Nanobody substitutions against a putative monooxygenase

The target is a putative monooxygenase from Actinomycetota.

Target sequence: MLIVAGYLRVTERDRYLEACREVVEQAREAPGCLDFTLGADLLEPDRVNVYERWTNRAAVEVFRGEGTSGELDVQITAADVREFECTNEMRL

Starting nanobody, numbered sequentially along the chain: EVQLVESGGGLVQPGGSLTLSCAASGSVSSILEMAWYRQAPGKKRELVAGIGFYGLTNYMDSVKGRFTISRDNAKNSVYLQMNSLRAEDTAVYYCAAIKGNEGGELEDYWGQGTLVTVSS

The predicted pose of the binder on its target:
Amino acid sequence: MLIVAGYLRVTERDRYLEACREVVEQAREAPGCLDFTLGADLLEPDRVNVYERWTNRAAVEVFRGEGTSGELDVQITAADVREFECTNEMRL
Amino acid sequence: EVQLVESGGGLVQPGGSLTLSCAASGSVSSILEMAWYRQAPGKKRELVAGIGFYGLTNYMDSVKGRFTISRDNAKNSVYLQMNSLRAEDTAVYYCAAIKGNEGGELEDYWGQGTLVTVSS
């Protein structure tokens, strides 16, 4: 199981999130996608939190290789997004 | 460190087409965006087209409808399809990549450039 998590900082957050709407819709329909979310940070107005969960790396690589359509005129000013390979999970 | 290698430049007649390619190698994880810039003699370097982390694109106005940027993440490569070329498109074209680092800082990487000459 693969988790992709972290954050982006952008100049125009609401515009960035709207441009990504189709990305989220396509990802949630992709084979092997268990969850896919881009969220406005509660406290920091330029921060977008990233959370993706995939059955395996091959699934996320197929999704990333397909590409999406749309224009992005919003600048990313910071980014720290990481991949975590997970071998166990527990329901809380 | 990321290395970027451009190819596909050359001499072409007005109205012609070229495809530029750029391959990234080295520490290619965390590349967020890839882009094509160009610089004509005596002019400032300008963004031509960019493609973001999730595949969203942007283009300078003068190339919209004529140029198409695309990305192959499996090959860590970006392409620029240039159609309906004009003399004003003559420039050295540079591939650029923006990488995210620990603490969120961004780092830019540049290729050496490939010359495109549009001339009759």

All structures and binding outcomes described here are computed predictions, not measurements.

Q: What does Leu32→Trp + Gly104→Tyr + Leu106→His do to the starting binder?

A: The mutant ranks worse, so the starting design remains the running best. In CDR1, Trp32 extends leucine's contact with target Ala79 to Leu8 and Val81. CDR3, however, loses the backbone hydrogen bond from Gly104 to target Ala79, the packing of Leu106 against target Thr77 and Ala78, and the salt bridge from Glu102 to target Arg82. The binder also shifts position. The loosened CDR3 may outweigh the added packing, though no single substitution can be blamed.

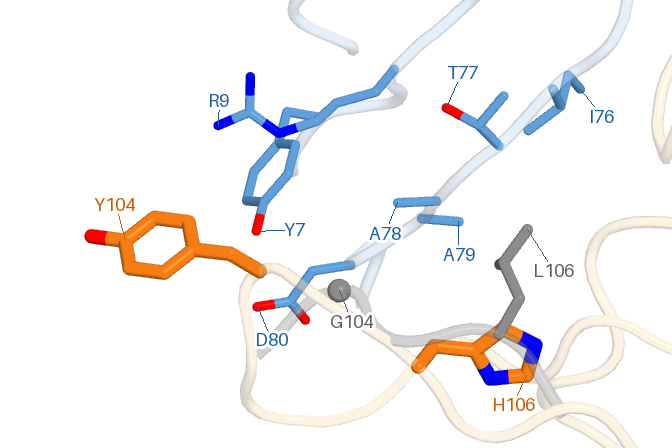
Gly104→Tyr + Leu106→His near target Tyr7, Arg9, Thr77, Ala78 and Ala79, with old side chains gray, new ones orange and target residues blue. Dashes in these pictures mark polar contacts in a single prediction; the text follows the consensus of the predictions, so the two can differ.

Q: How does Tyr54→Val in CDR2 fare?

A: It underperforms in silico and is dropped. Binder Tyr54 sits against target Val23, Phe36 and Leu38, hydrogen-bonds to target Glu52 and makes a backbone hydrogen bond with Thr68. Valine keeps the nonpolar contacts but neither bond, and contacts with target Arg64 and Arg82 disappear elsewhere. This pocket seems to reward a polar tip as well as hydrophobic bulk.

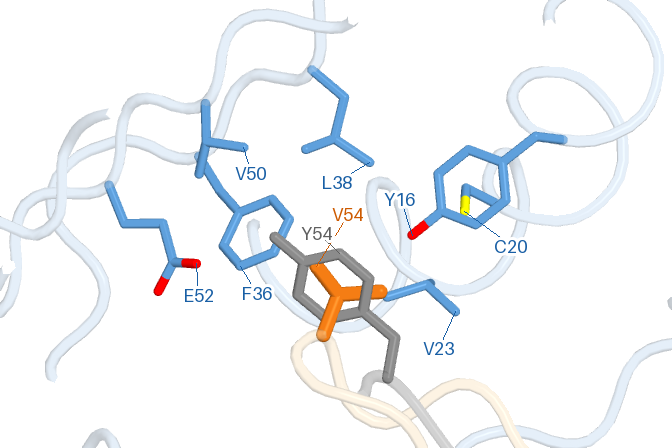
Tyr54→Val among target Val23, Phe36, Leu38 and Glu52.

Q: What comes of Leu32→Tyr + Leu56→Ile + Gly100→Lys?

A: The modelled interface deteriorates, and none of these is kept. Tyr32 adds packing with target Leu8 and Val81 and bonds to the Val81 backbone. Ile56 in CDR2 trades target Gly70 for Cys20, while Lys100 in CDR3 forms a salt bridge with target Asp80 and bonds to the Ala79 backbone. Yet binder Gly104 loses its own bond to Ala79, and Glu102 its salt bridge. The new contacts may come at the expense of more useful ones.

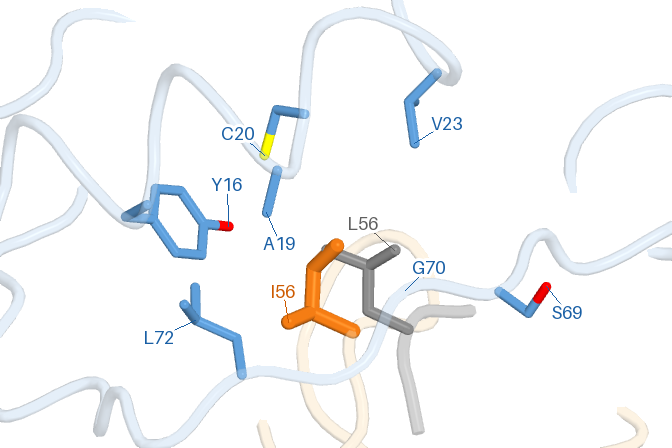
Leu56→Ile beside target Ala19, Cys20, Gly70 and Leu72.

Q: What is the effect of Ser30→Arg in CDR1?

A: The ranking is about the same, and Ser30 stays. Neither serine nor the longer, charged arginine makes lasting contact with the target.

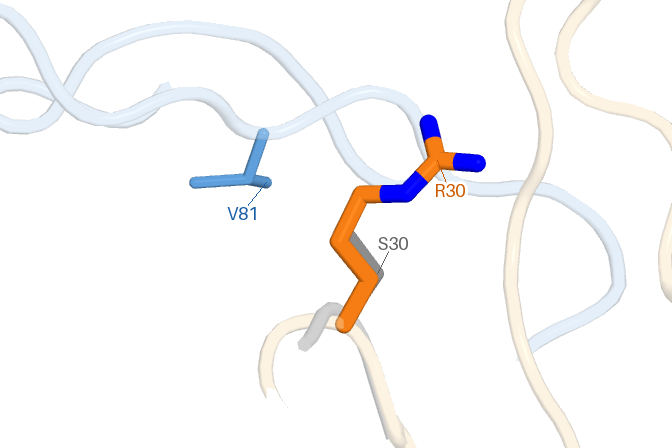
Ser30→Arg with target Val81.

Q: How does Asp108→Thr in CDR3 compare?

A: It performs much like the running best and is not adopted. Neither side chain engages the target steadily. Elsewhere, binder Tyr59 picks up target Glu71 while Leu56 lets go of target Ala19.

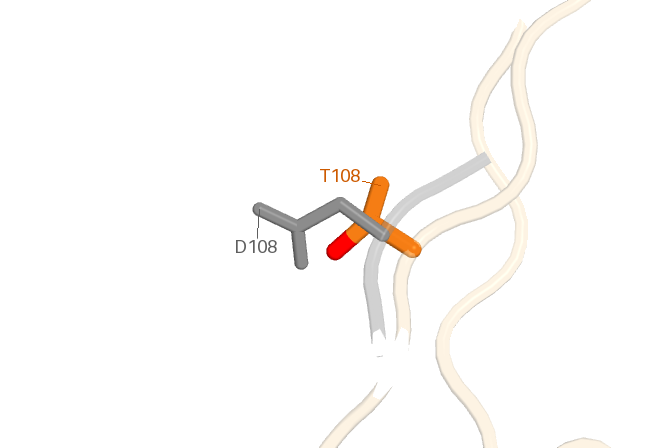
Asp108→Thr, with no target residue close enough to draw.

Q: What happens with Gly52→Glu in CDR2?

A: This mutant outperforms the starting design in silico and becomes the running best. Glycine has no stable contact here, whereas the binder's new Glu52 rests against target Tyr16 and hydrogen-bonds to it, a natural pairing for a carboxylate and a tyrosine hydroxyl. Binder Leu56 now also meets Tyr16, and Tyr59 meets target Glu71, although Asn73 stops packing against target Arg64. Drawing Tyr16 into the interface probably explains the gain.

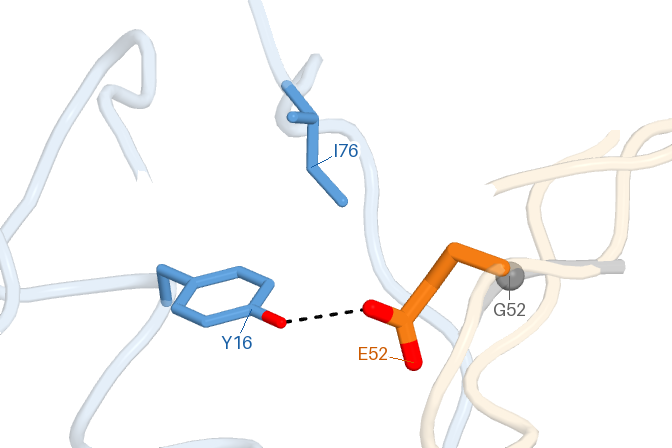
Gly52→Glu next to target Tyr16 and Ile76.

Q: Where does the binder land with Glu52→Asp + Tyr54→Phe + Leu106→Lys?

A: It ranks far worse and is discarded. The mutant cannot be placed reliably on the target, so there are no new contacts to read. Aspartate may be too short to reach target Tyr16, phenylalanine lacks a hydroxyl for target Glu52, and lysine brings charge to the packing site at target Thr77 and Ala78. Their effects cannot be separated.

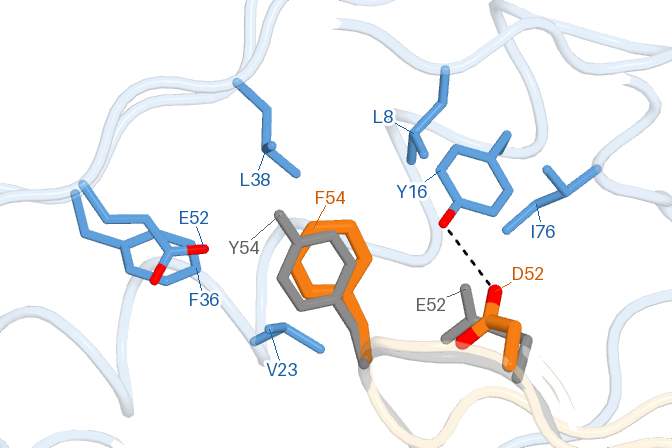
Glu52→Asp + Tyr54→Phe with target Tyr16, Val23, Phe36, Leu38 and Glu52.

Q: What does Tyr54→His do?

A: The modelled interface deteriorates sharply, so tyrosine stays. Histidine still touches target Val23 and Leu38 but loses Phe36 and the bond to target Glu52. Binder Glu52 and Leu56 also part from target Tyr16, though Phe53 gains target Leu8. A smaller, more polar ring appears to suit this largely hydrophobic pocket poorly.

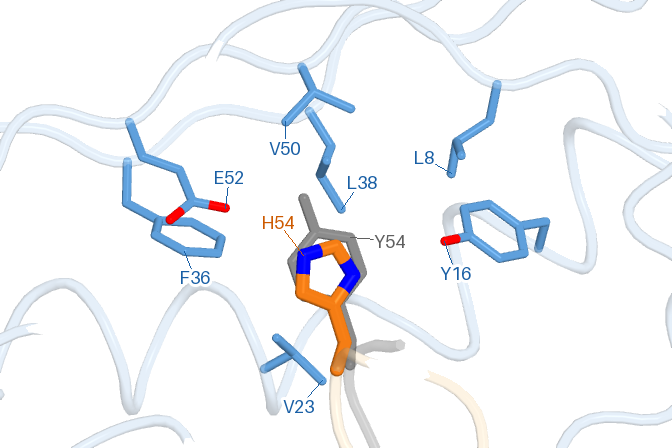
Tyr54→His among target Tyr16, Val23, Phe36, Leu38 and Glu52.

Q: And Tyr54→Met?

A: It ranks worse than the running best and is set aside. Flexible, nonpolar methionine keeps target Val23, Phe36 and Leu38 and adds Tyr16 and Cys20, while nearby binder residues gain contacts with target Thr68, Ser69 and Ile76. The hydrogen bond to target Glu52 is gone, however, and broader packing apparently cannot replace tyrosine's ring and hydroxyl.

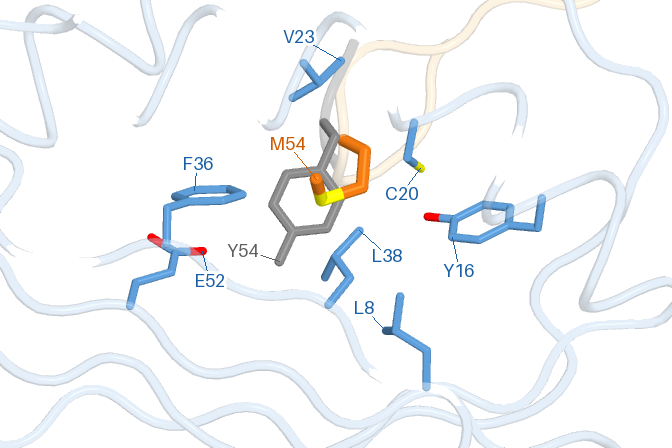
Tyr54→Met with target Tyr16, Cys20, Val23, Phe36, Leu38 and Glu52.

Q: How does Phe53→Lys + Tyr54→Met + Gly100→Ser turn out?

A: It underperforms by a wide margin in silico and is not carried forward. No dependable binding arrangement emerges. In the running best, Phe53 of CDR2 lies against target Arg64, Tyr54 occupies the pocket and Gly100 only grazes target Ala79. Methionine alone costs less, so the other substitutions probably add to the damage, perhaps through repulsion between Lys53 and target Arg64.

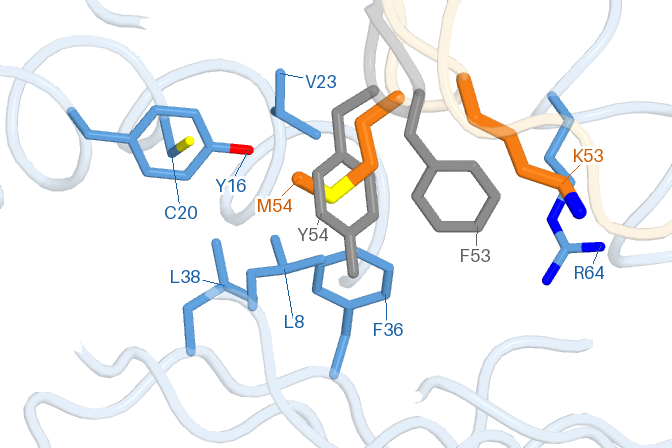
Phe53→Lys + Tyr54→Met near target Val23, Phe36, Leu38 and Arg64.

Q: What follows from Leu56→Phe + Asn58→Lys + Asn101→Ile?

A: The modelled interface improves, and all three substitutions enter the running best. Phe56 retains target Tyr16, Ala19 and Leu72, gives up Gly70, and adds Cys20, Val23 and Ser69. Lys58 in CDR2 and Ile101 in CDR3 only brush the target, like the asparagines they replace. Binder Glu52 also gains target Ile76, and Tyr54 gains target Leu8 and a backbone hydrogen bond with Ser69. The larger ring plausibly fills the space between the target's helix and loop better, but its contribution is not isolated.

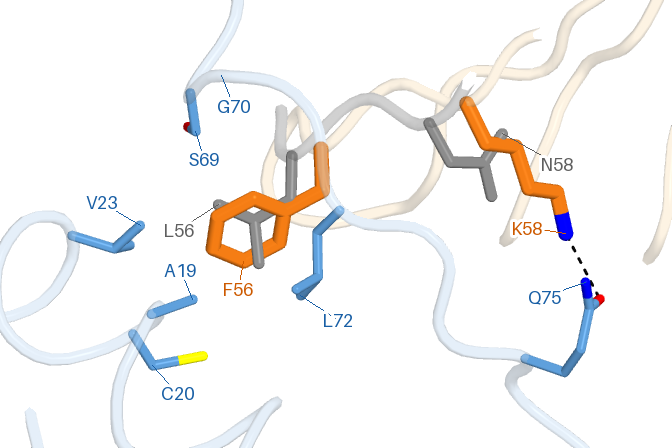
Leu56→Phe + Asn58→Lys with target Ala19, Cys20, Val23, Ser69, Leu72 and Gln75.

Q: How does Leu32→Tyr + Phe53→Leu + Thr57→Tyr rank?

A: It comes out roughly level, leaving the running best unchanged. Tyr32 again reaches target Leu8 and Val81, and Leu53 meets Leu8 as binder Tyr54 loses it. Tyr57 in CDR2 keeps the backbone pairing with target Gly70 and Leu72 but exchanges threonine's side-chain bond to Gly70 for wider packing. Gains and losses may cancel.

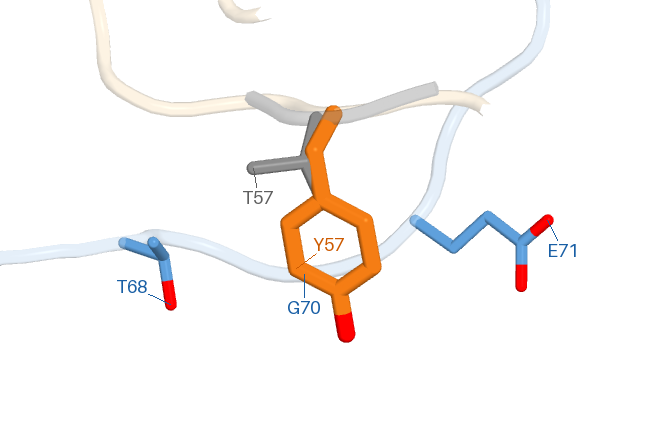
Thr57→Tyr beside target Thr68, Gly70 and Glu71.

Q: What does Tyr54→His do with Phe56 now in the binder?

A: It ranks far worse and is rejected. Histidine hydrogen-bonds to target Tyr16 but gives up tyrosine's packing with target Leu8, Val23, Phe36 and Leu38, along with the bonds to target Glu52 and Ser69. A new polar contact seems a poor trade for an occupied pocket.

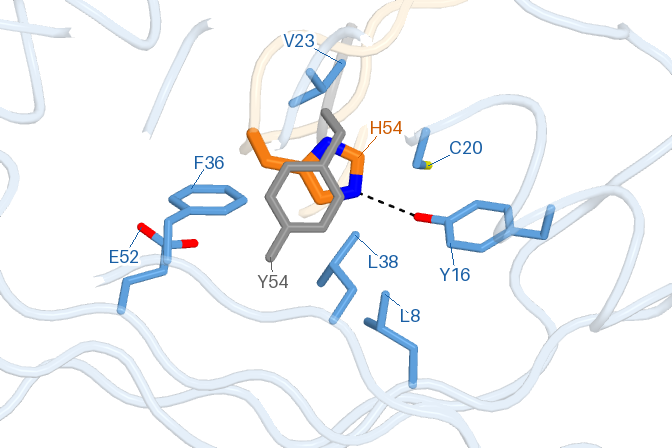
Tyr54→His with target Leu8, Tyr16, Val23, Phe36, Leu38 and Glu52.

Q: What about Lys58→Ser?

A: There is no appreciable change in rank, and Lys58 is retained. Lysine skims the target from Glu71 to Gln75, and serine skims only Leu72. This suggests that the lysine side chain is not essential to the earlier gain.

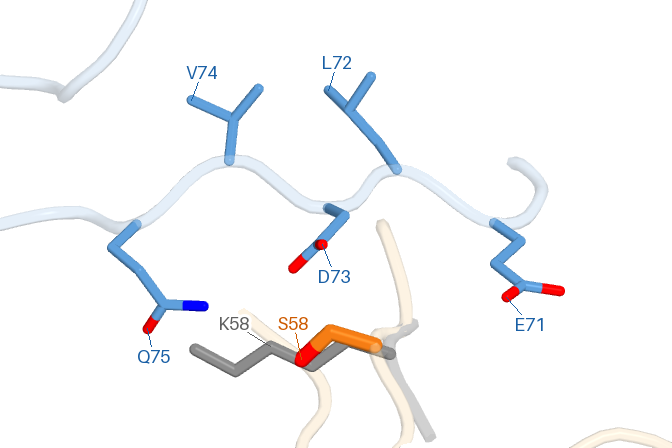
Lys58→Ser alongside target Glu71 through Gln75.

Q: How does Gly103→Met in CDR3 perform?

A: It about matches the running best, which keeps its glycine. Either residue makes only glancing contact with target Tyr7, so the added side chain seems to find nothing to fill.

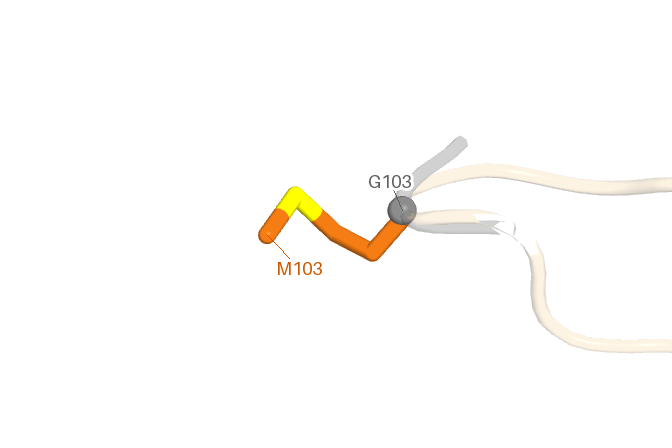
Gly103→Met, with no target residue near enough to be shown.

Q: What is the result of Leu106→Val?

A: The modelled interface is about as good as before, and Leu106 stays. Valine covers the same target residues, Thr77 and Ala78, while binder Glu33 gains a hydrogen bond to target Gln75. A smaller aliphatic side chain appears sufficient on this strand.

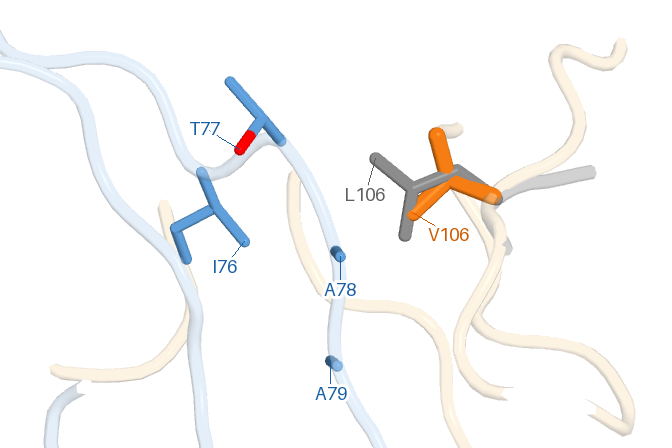
Leu106→Val against target Ile76, Thr77, Ala78 and Ala79.

Q: Where does Glu105→Gln in CDR3 leave the design?

A: Its rank holds about steady, and the substitution is not taken up. Neither residue has a persistent target partner, which may be why removing the charge matters little.

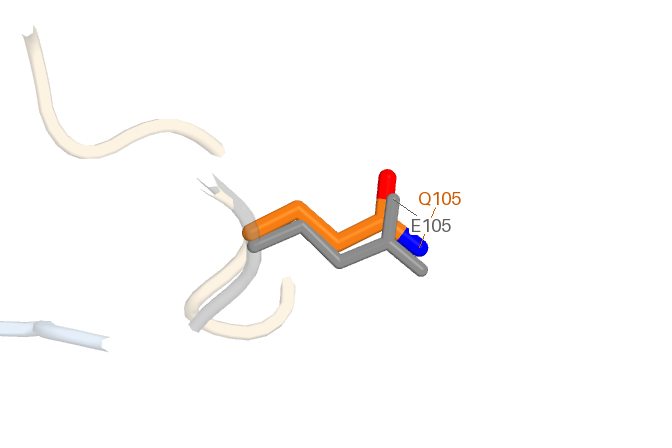
Glu105→Gln, with no target residue within drawing range.

Q: What does Gly100→Val do?

A: The mutant is on a par with the running best, so Gly100 remains. Valine turns a faint touch on target Ala79 into real packing, but that contact brings no evident benefit.

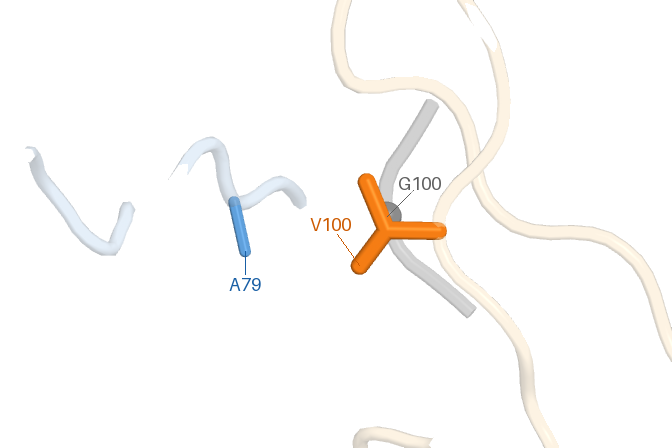
Gly100→Val near target Ala79.

Q: How does Leu32→Ile fare?

A: It ranks better and becomes the running best. Isoleucine keeps target Ala79 and adds Ile76, while binder Phe53 settles against target Arg64. Since the two side chains are the same size, the gain probably comes from shape, with a branch nearer the backbone fitting this nonpolar patch more closely.

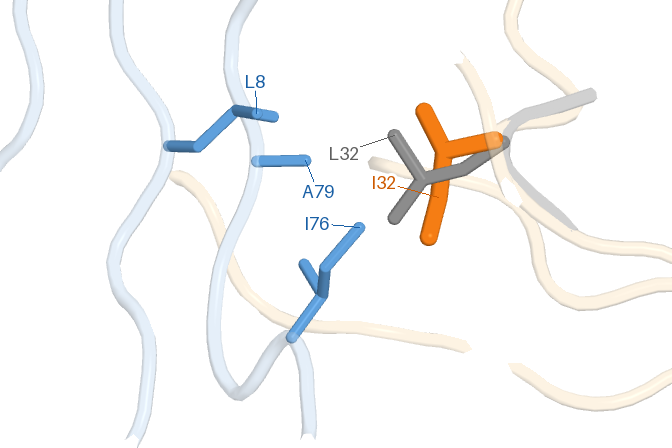
Leu32→Ile with target Leu8, Ile76 and Ala79.

The best design overall carries Leu32→Ile + Gly52→Glu + Leu56→Phe + Asn58→Lys + Asn101→Ile. It ranks far better than the start, and its interface is predicted with confidence.

Final sequence: EVQLVESGGGLVQPGGSLTLSCAASGSVSSIIEMAWYRQAPGKKRELVAGIEFYGFTKYMDSVKGRFTISRDNAKNSVYLQMNSLRAEDTAVYYCAAIKGIEGGELEDYWGQGTLVTVSS

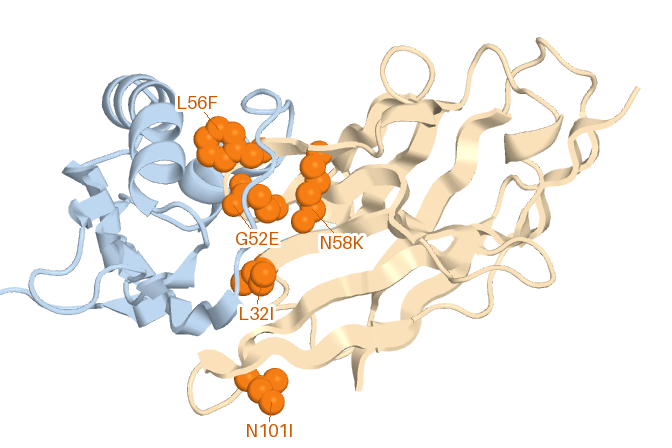
The whole final complex, with the target pale blue, the binder pale orange and side chains that differ from the start as orange spheres.

Q: What does this target want from a binder?

A: The predictions favor an interface centered on CDR2. Binder position 54 does best with tyrosine, whose ring lies against target Leu8, Val23, Phe36 and Leu38 while it hydrogen-bonds to target Glu52. Glutamate at binder position 52 engages target Tyr16. Phenylalanine at 56, favored as part of a combination, spans the target's helix around Ala19 and its loop at Ser69 and Leu72. Binder Gly55 and Thr57 pair with that loop through the backbone, and Phe53 covers target Arg64 and Val81.

Around this core, the models favor isoleucine at binder position 32 and leucine or valine at 106, both on the target strand from Ile76 to Ala79, where Gly104 adds a backbone bond. The framework contributes a salt bridge from Lys64 to target Glu71 and hydrogen bonds from Arg71 and Asn73 to the target's Arg64 backbone.

The predictions disfavor valine, methionine and especially histidine at binder position 54. They also disfavor the combinations that put lysine at 53 or 106 or break the Gly104 backbone bond, although individual blame there is uncertain. Bulky aromatics at 32 add contacts but appear in no improved mutant, and the single substitutions at 30, 58, 100, 103, 105 and 108 leave predicted binding about the same.